# Designing a nanobody against a Nostoc STAS/SEC14 domain protein

How can a binder cover a greasy surface while accommodating the charges and hydroxyl groups scattered through it? That is the problem posed by this site on a STAS/SEC14 domain-containing protein from Nostoc, where leucines, isoleucines and phenylalanines lie among glutamates, lysines and tyrosines. All structures here are computed, and each effect reflects a model's assessment of the interface, not a measurement.

Target sequence: MVNIIDNLEQSYCVIQIGEEVTEQDTQNYLARFTHLINHQERIGFAFQYLGGKPRKSKAGEKMEGEWLRVHKKELEKYCLGIAMVTSPSIESLLKRIILKGAGKRLFGCDCELFYSLDKAEEWFKTRSQSR

Starting nanobody: QVQLQESGGGLVQTGGSLRLSCKASGRFSSLIIFAWSRQAPGKQREFVASINSASGGPYYSGSVKGRFTVSRDNAKETVYLQMNDLKPEDSAVYYCAAMRRFSSFWSYWESFYWGRGTQVTVSS

Co-folded model of the target and the binder:
């Protein structure tokens, strides 16, 4: 289950990830990203993980990888950043280190891990004001 | 698919040295970060050190910085933790962890592979 919540007045969109992400779910939020990048000023994307590791298809993961390869330059130009919102753990700490070191190279834009949506929203606000 | 085996633990006197090894079986070249953590009795598992082939330098916790060195040997498919100037508070089970490279938004969800741990005991 994937829910998409637009906060376009605040220059970001939230993608809520539940216990399962289908191939159709992946296609839907990638289509939304493409639309927002093509029709918006700079916009941020937050992935909010509502539980543990979701079930997802290999086809959906591959589709996302291809989308990133094709749109990396557009993300670099138009994306305020990608926020990953999850619960604290030793693993999330290590992933934060990885994202700090390699996230921009992978996604074209800055990427950060947060332990609350409020902190991600503060981050987007700061970035939209600083331009 | 990936198995990690720690070795090199044991009993050492305060001020001594040990070198831990973490050998990966499986797809070593696909692993981009290795980390060491430790857990003493009655405490939560804590970060010790990590090495990431995709980004700058190794990282250390404040309690071990300057005394411990993490390194990676691709030919031997092994990661090391050199522990110098050991103190009684370094006594713990030391765990090796590894993670595959990110390739999508979903690579964030790949769990770490963890070894079974090796005991380090530092006597006074």
């Amino acid at each position: 289950m994937v829910n998409i919540i637009d906060n376009l007045e605040q220059s970001y969109c939230v993608i809520q990830i539940g216990e399962e992400v289908t191939e159709q779910d992946t296609q839907n939020y990638l289509a939304r990203f493409t639309h927002l990048i093509n029709h918006q000023e700079r916009i941020g994307f937050a992935f909010q993980y509502l539980g543990g590791k979701p079930r997802k298809s290999k086809a959906g993961e591959k589709m996302e990888g291809e989308w990133l390869r094709v749109h990396k330059k557009e993300l670099e130009k138009y994306c305020l950043g990608i926020a990953m919102v999850t619960s604290p753990s030793i693993e999330s700490l290590l992933k934060r280190i990885i994202l700090k070191g390699a996230g921009k190279r992978l996604f074209g834009c800055d990427c950060e891990l947060f332990y609350s949506l409020d902190k991600a929203e503060e981050w987007f606000k700061t970035r939209s004001q600083s331009r | 698919q990936v198995q990690l085996q720690e070795s090199g633990g044991g009993l050492v006197q305060t001020g001594g040295s040990l070198r831990l090894s973490c050998k990966a079986s499986g797809r070593f070249s696909s692993l981009i970060i290795f980390a060491w953590s430790r857990q003493a009795p009655g405490k939560q598992r804590e970060f010790v050190a990590s090495i990431n082939s995709a980004s700058g330098g190794p990282y250390y916790s404040g309690s071990v910085k300057g005394r411990f060195t993490v390194s990676r040997d691709n030919a031997k498919e092994t990661v090391y933790l050199q522990m110098n100037d050991l103190k009684p508070e370094d006594s713990a089970v030391y765990y090796c962890a590894a993670m595959r490279r990110f390739s999508s938004f979903w690579s964030y969800w790949e769990s770490f592979y963890w070894g079974r741990g090796t005991q380090v005991t530092v006597s006074s």

Residues are numbered sequentially along each chain, without an antibody numbering scheme. In the starting model, the nanobody's CDR1, CDR2 and framework rest against a helical stretch of the target running from I90 to I98. CDR3 touches that stretch too and reaches toward the target's F47, Y49 and E64. Each step mutates the current lead, the best design so far, and is compared with it.

Step 1. What does F112R in CDR3 do to the starting design? Result: predicted binding is much weaker. The phenylalanine lies against the target's E91, L94 and K95, whereas with arginine the model cannot place the binder reliably. Pairing with E91 might seem attractive, but the ring probably serves to cover the leucine and the carbon chains of its charged neighbours. F112 stays.

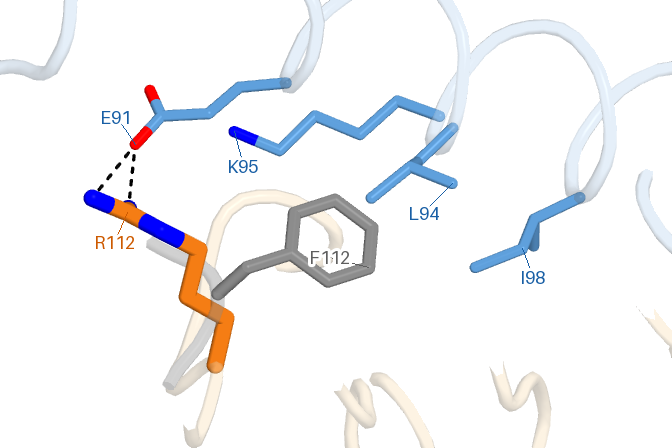
F112R beside target E91, L94, K95 and I98, with the old side chain gray, the new one orange and target residues blue, as in all the close-ups. Throughout, dashed lines are the polar contacts of just the one model drawn; the discussion ignores those that don't recur across predictions.

Step 2. How does F105M in CDR3 fare? Result: predicted affinity is about the same. The ring occupies a largely hydrophobic pocket that includes the target's F33, F47, W67, L68, I82 and F107. Methionine keeps target F47 and F107, adds M84 and preserves the backbone hydrogen bond to E64. A flexible nonpolar chain seems an adequate substitute, but it is not adopted.

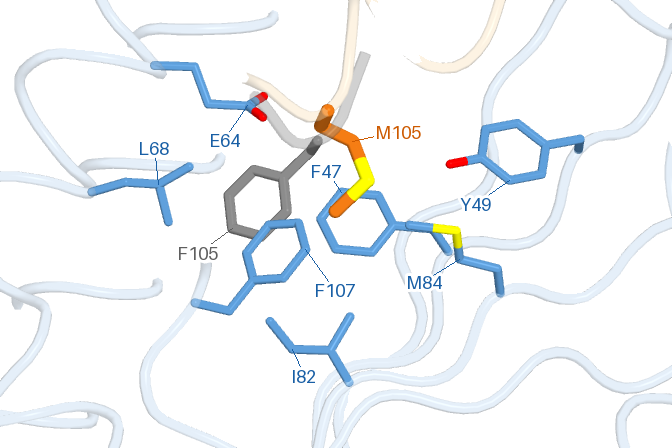
F105M with target F47, Y49, E64, M84 and F107.

Step 3. What follows from I33F in CDR1? Result: predicted binding is much stronger. Isoleucine touches only the target's I98, while phenylalanine spans L94, I97 and I98. Nearby, binder F47 gains target I97 and binder F112 gains I98. The broader side chain plausibly completes a nonpolar cover over this face of the helix. This design becomes the current lead.

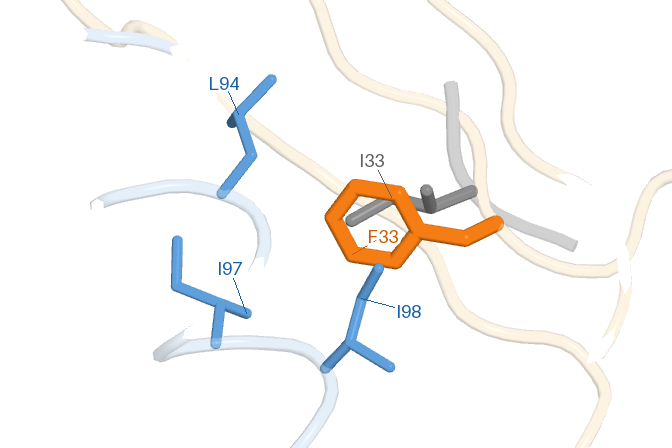
I33F with target L94, I97 and I98.

Step 4. What is the joint effect of M99Y, S107A and E110D in CDR3? Result: predicted affinity holds roughly level. Tyrosine meets the target's K95 and I98 as methionine does, and neither residue at binder position 107 makes a steady contact. The shorter aspartate keeps the backbone hydrogen bond to target K95 but loses the salt bridge to K56, while binder R100 gains one to E61. These changes may offset each other, and none is kept.

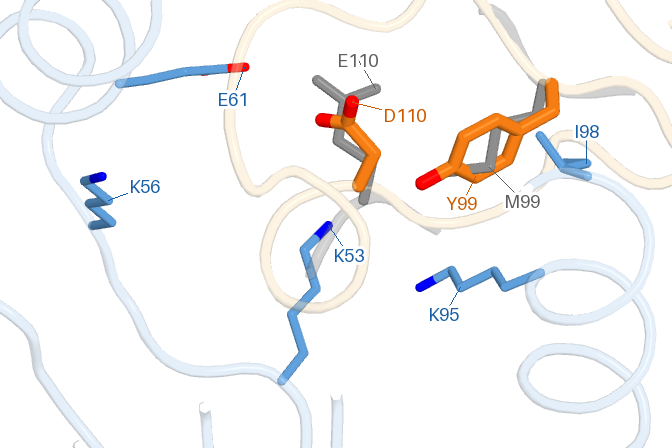
E110D and M99Y with target K56, E61, K95 and I98.

Step 5. Does W106L in CDR3 change the prediction? Result: it is expected neither to help nor to hurt appreciably. Tryptophan contacts the target's V21, K56, E61 and E64 and hydrogen-bonds to Y29 and E64. Leucine gives up those bonds and settles against target F47, E64, W67 and F107. New nonpolar packing may compensate, and the lead is unchanged.

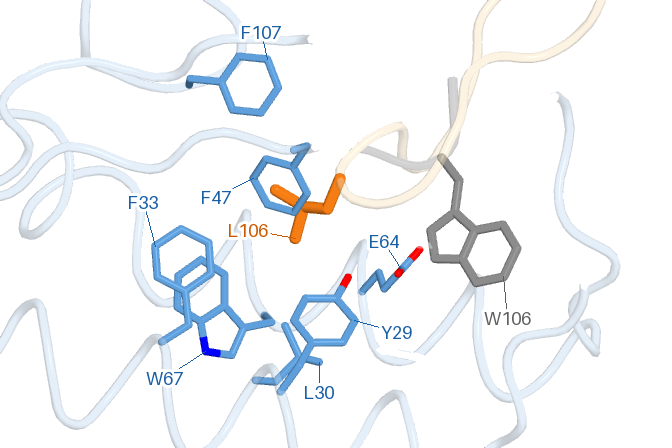
W106L, with the old binder laid onto the new pose, near target Y29, F47, E64, W67 and F107.

Step 6. What about W109F in CDR3? Result: predicted binding barely moves. Both rings lie against the target's I17, Y49 and P54, and phenylalanine also touches K53. A single aromatic ring apparently covers this patch well enough. The lead keeps W109.

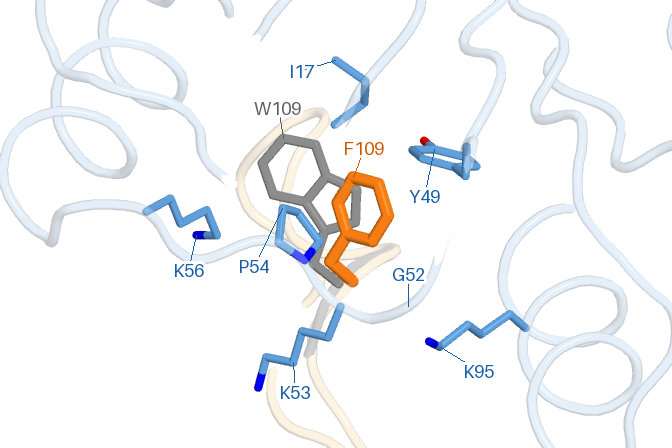
W109F with target I17, Y49, K53 and P54.

Step 7. How does the binder respond to F112Y? Result: predicted affinity falls sharply. Tyrosine retains the contacts with target E91, L94, K95 and I98 and even adds hydrogen bonds to the backbone of L94 and K95, so the contacts do not readily explain the drop. One possibility, consistent with the arginine variant, is that polar groups are costly against this part of the helix. F112 is retained.

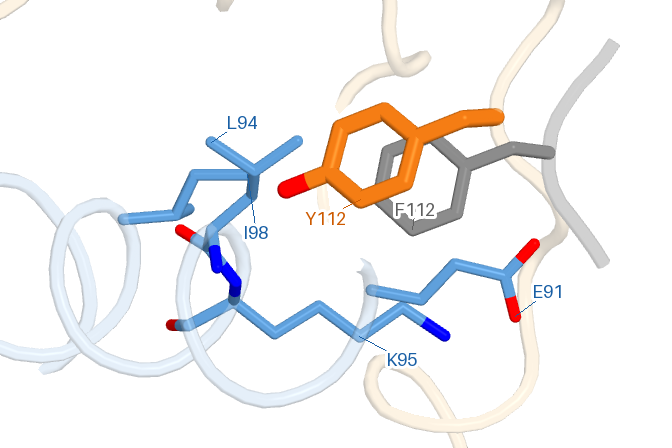
F112Y with target E91, L94, K95 and I98.

Step 8. What happens with W106N? Result: predicted binding is essentially unchanged. Like tryptophan, asparagine hydrogen-bonds to the target's Y29 and E64 and touches K56. It loses V21 and E61 but adds a bond to Y49. Taken with the leucine variant, this suggests that the loop can use either polar or nonpolar partners here, without needing a large ring. W106 remains.

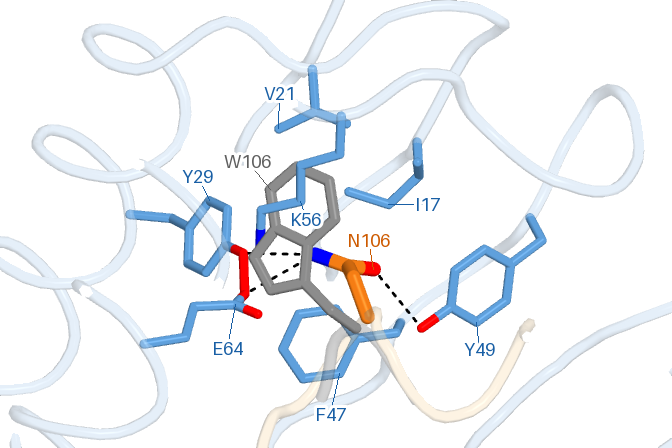
W106N with target Y29, Y49, K56 and E64.

Step 9. What does F102P in CDR3 do? Result: predicted affinity stays about level. Phenylalanine rests on the target's I98, L99 and L106, whereas proline only grazes F107. The contacts do not explain why losing this packing costs so little. The mutation is not carried forward.

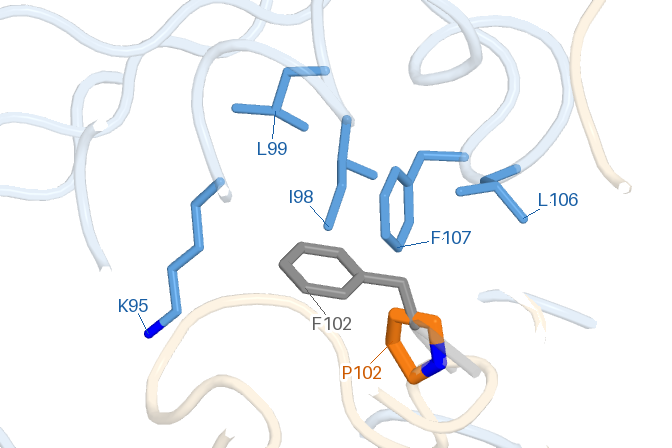
F102P with target I98, L99, L106 and F107.

Step 10. How does N52Q in CDR2 compare? Result: there is little difference in predicted binding. Asparagine just brushes the target's A102. The longer glutamine also reaches I97, I98 and G101, but only lightly, which probably adds too little to matter. The lead stands.

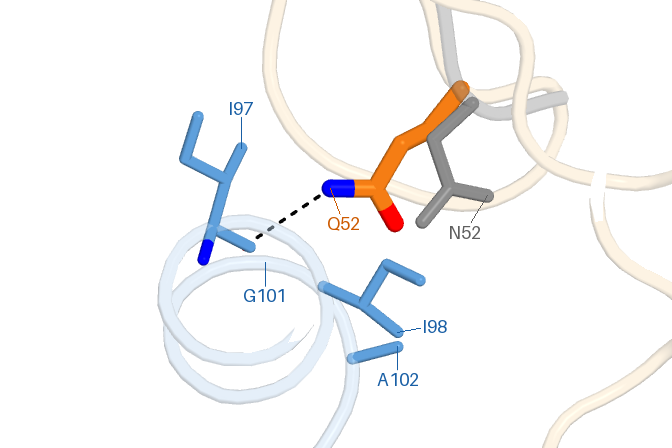
N52Q with target I97, I98, G101 and A102.

Step 11. What is the effect of Y108Q in CDR3? Result: predicted affinity is much as before. Tyrosine packs against the target's K95 and L113, while glutamine touches M84 and hydrogen-bonds to Y49. Both keep the backbone hydrogen bond to K95, which may help the loop tolerate the exchange. Glutamine is not adopted.

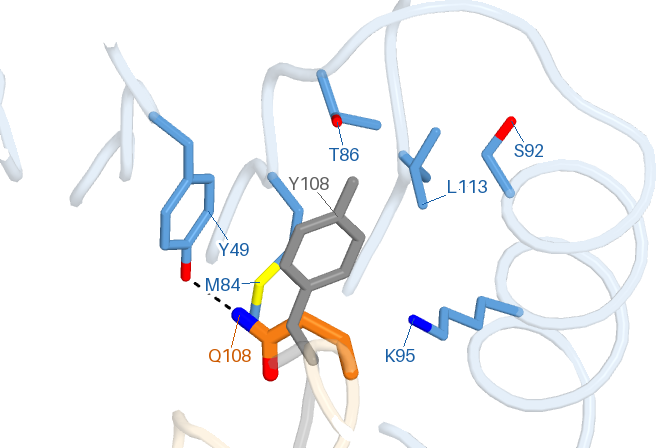
Y108Q with target Y49, M84, K95 and L113.

Step 12. What do F33L, F102Y and Y108K do together? Result: they are expected to hurt badly. The binder shifts on the target. Its L33 keeps target L94 and I98 but loses I97, Y102 has no stable contact, and K108 barely reaches K95, without the backbone bond. Reduced helix coverage and a positive charge near the target's lysine are both plausible causes, but the three mutations cannot be separated. All are discarded.

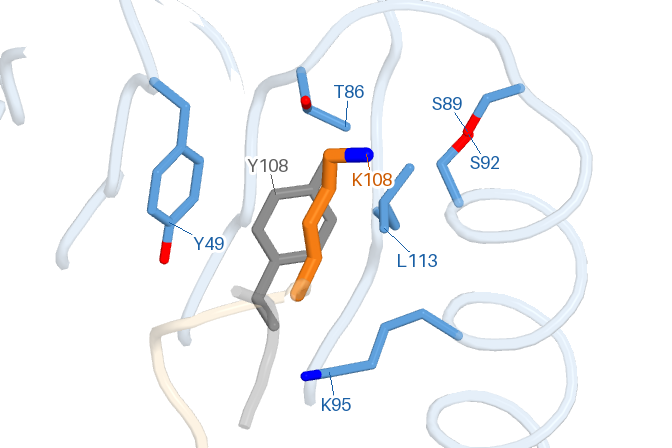
Y108K with target Y49, T86, K95 and L113.

Step 13. How does the combination of A54D in CDR2 with S103R and Y108I in CDR3 fare? Result: predicted affinity rises. Aspartate replaces alanine's backbone hydrogen bond to target R105 with a salt bridge. Binder R103, like the serine before it, makes only glancing contacts. Isoleucine keeps tyrosine's interactions with target K95 and L113 and adds packing against Y49 and M84. Charge pairing and a closer nonpolar fit could each contribute, though no single mutation can be credited. All three enter the lead.

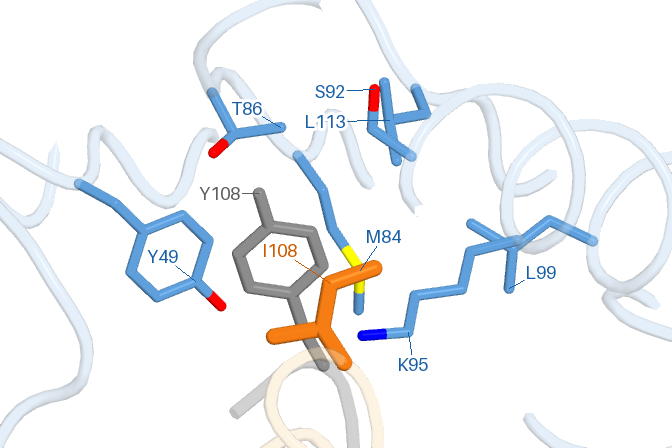
Y108I with target Y49, M84, K95 and L113.

Step 14. What does S107A do on its own in this lead? Result: predicted binding is weaker. Serine has no steady target contact, and alanine only skims the target's M84 and K95. Elsewhere, binder D54 loses its salt bridge to R105, binder F33 loses I97 and F102 loses K95. The effect may be indirect, through loop shape. In step 4, a different background or the accompanying mutations may have hidden it. S107 stays.

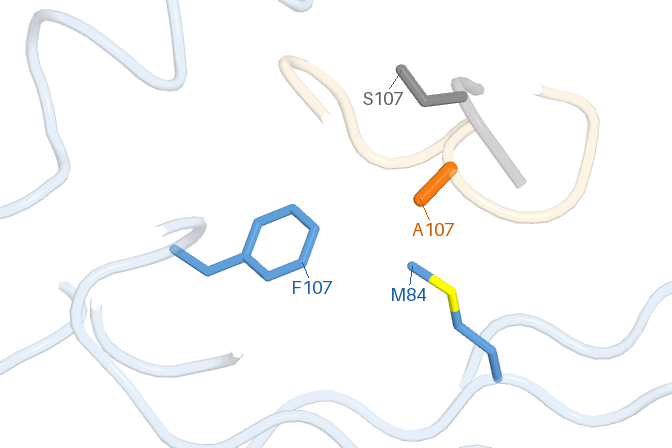
S107A with target M84 and F107.

Step 15. What comes of R103L, I108L and F112I in CDR3? Result: predicted affinity falls. Binder position 103 remains in light contact. L108 moves toward the target's F47, L99 and F107, keeping M84 but losing Y49, L113 and both the packing and the backbone bond to K95. I112 no longer reaches target I98. Shape seems to matter as well as hydrophobicity, although the responsible mutation is uncertain. The lead is unchanged.

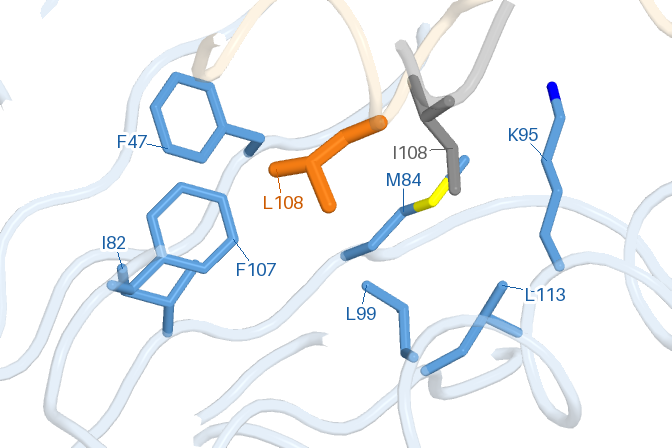
I108L with target F47, M84, K95, L99 and F107.

Step 16. What does F102P do in the current lead? Result: here it is expected to hurt greatly. Phenylalanine now packs against the target's K95, I98 and L99, while proline scarcely touches I98 and L106. Binder I108 also loses target Y49. Since the same mutation is neutral in step 9, the loop carrying R103 and I108 may depend more on this ring or tolerate proline's rigidity less well. F102 is kept.

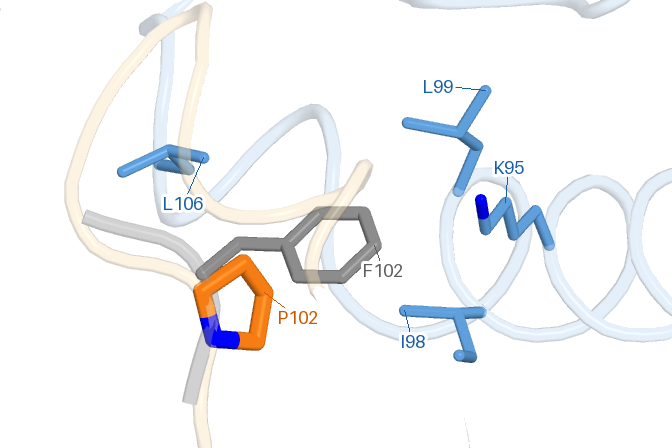
F102P with target K95, I98, L99 and L106.

Step 17. What is the outcome of F105H? Result: predicted binding is stronger. Histidine gives up much of phenylalanine's hydrophobic pocket, packs against the target's F47, Y49 and M84, and hydrogen-bonds to Y29, Y49 and E64. Whereas methionine in the earlier background merely trades nonpolar contacts, this ring appears to combine packing with partners for the pocket's polar groups. H105 joins the lead.

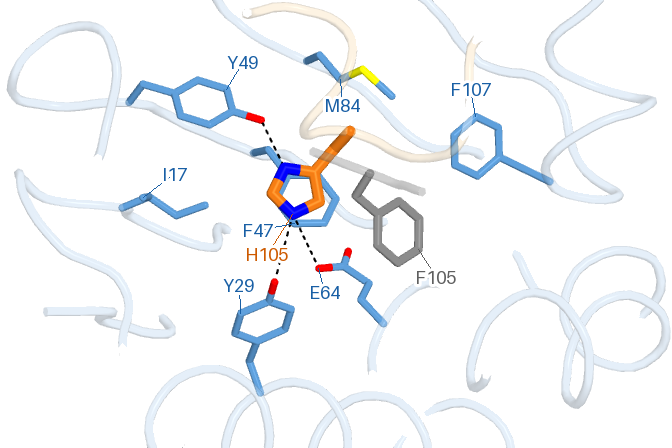
F105H with target Y29, F47, Y49, E64 and M84.

The best design overall carries I33F, A54D, S103R, F105H and Y108I. Its interface is modelled with confidence, and its predicted binding is much stronger than that of the starting nanobody.

Final nanobody: QVQLQESGGGLVQTGGSLRLSCKASGRFSSLIFFAWSRQAPGKQREFVASINSDSGGPYYSGSVKGRFTVSRDNAKETVYLQMNDLKPEDSAVYYCAAMRRFRSHWSIWESFYWGRGTQVTVSS

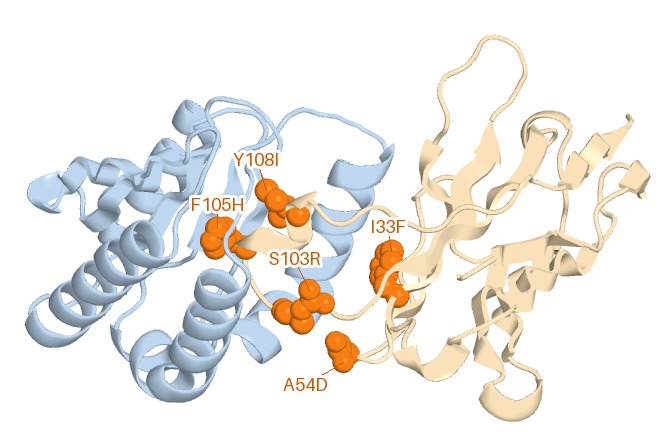
The whole final complex, with the target pale blue, the binder pale orange and side chains that differ from the start shown as orange spheres.

What does this target want from a binder? The predictions favor broad nonpolar coverage of its helical stretch from I90 to L99. Phenylalanines at binder positions 33 and 112, and at 102 in the final loop, supply much of it, supported by framework F47 and W114. Near the target's Y29, Y49 and E64, they favor a hydrogen-bonding ring, histidine, at binder position 105. Isoleucine at binder position 108, with its backbone bonded to target K95, and aspartate at 54, facing target R105, are favored as part of a set with R103. Binder positions 52, 106 and 109 tolerate the substitutions tried.

The predictions argue against arginine or tyrosine at binder position 112 and, in the later loop, against proline at 102 or alanine at 107. They also caution against assuming that an extra hydrogen bond helps, or that a mutation tolerated in one design remains harmless once its neighbours change.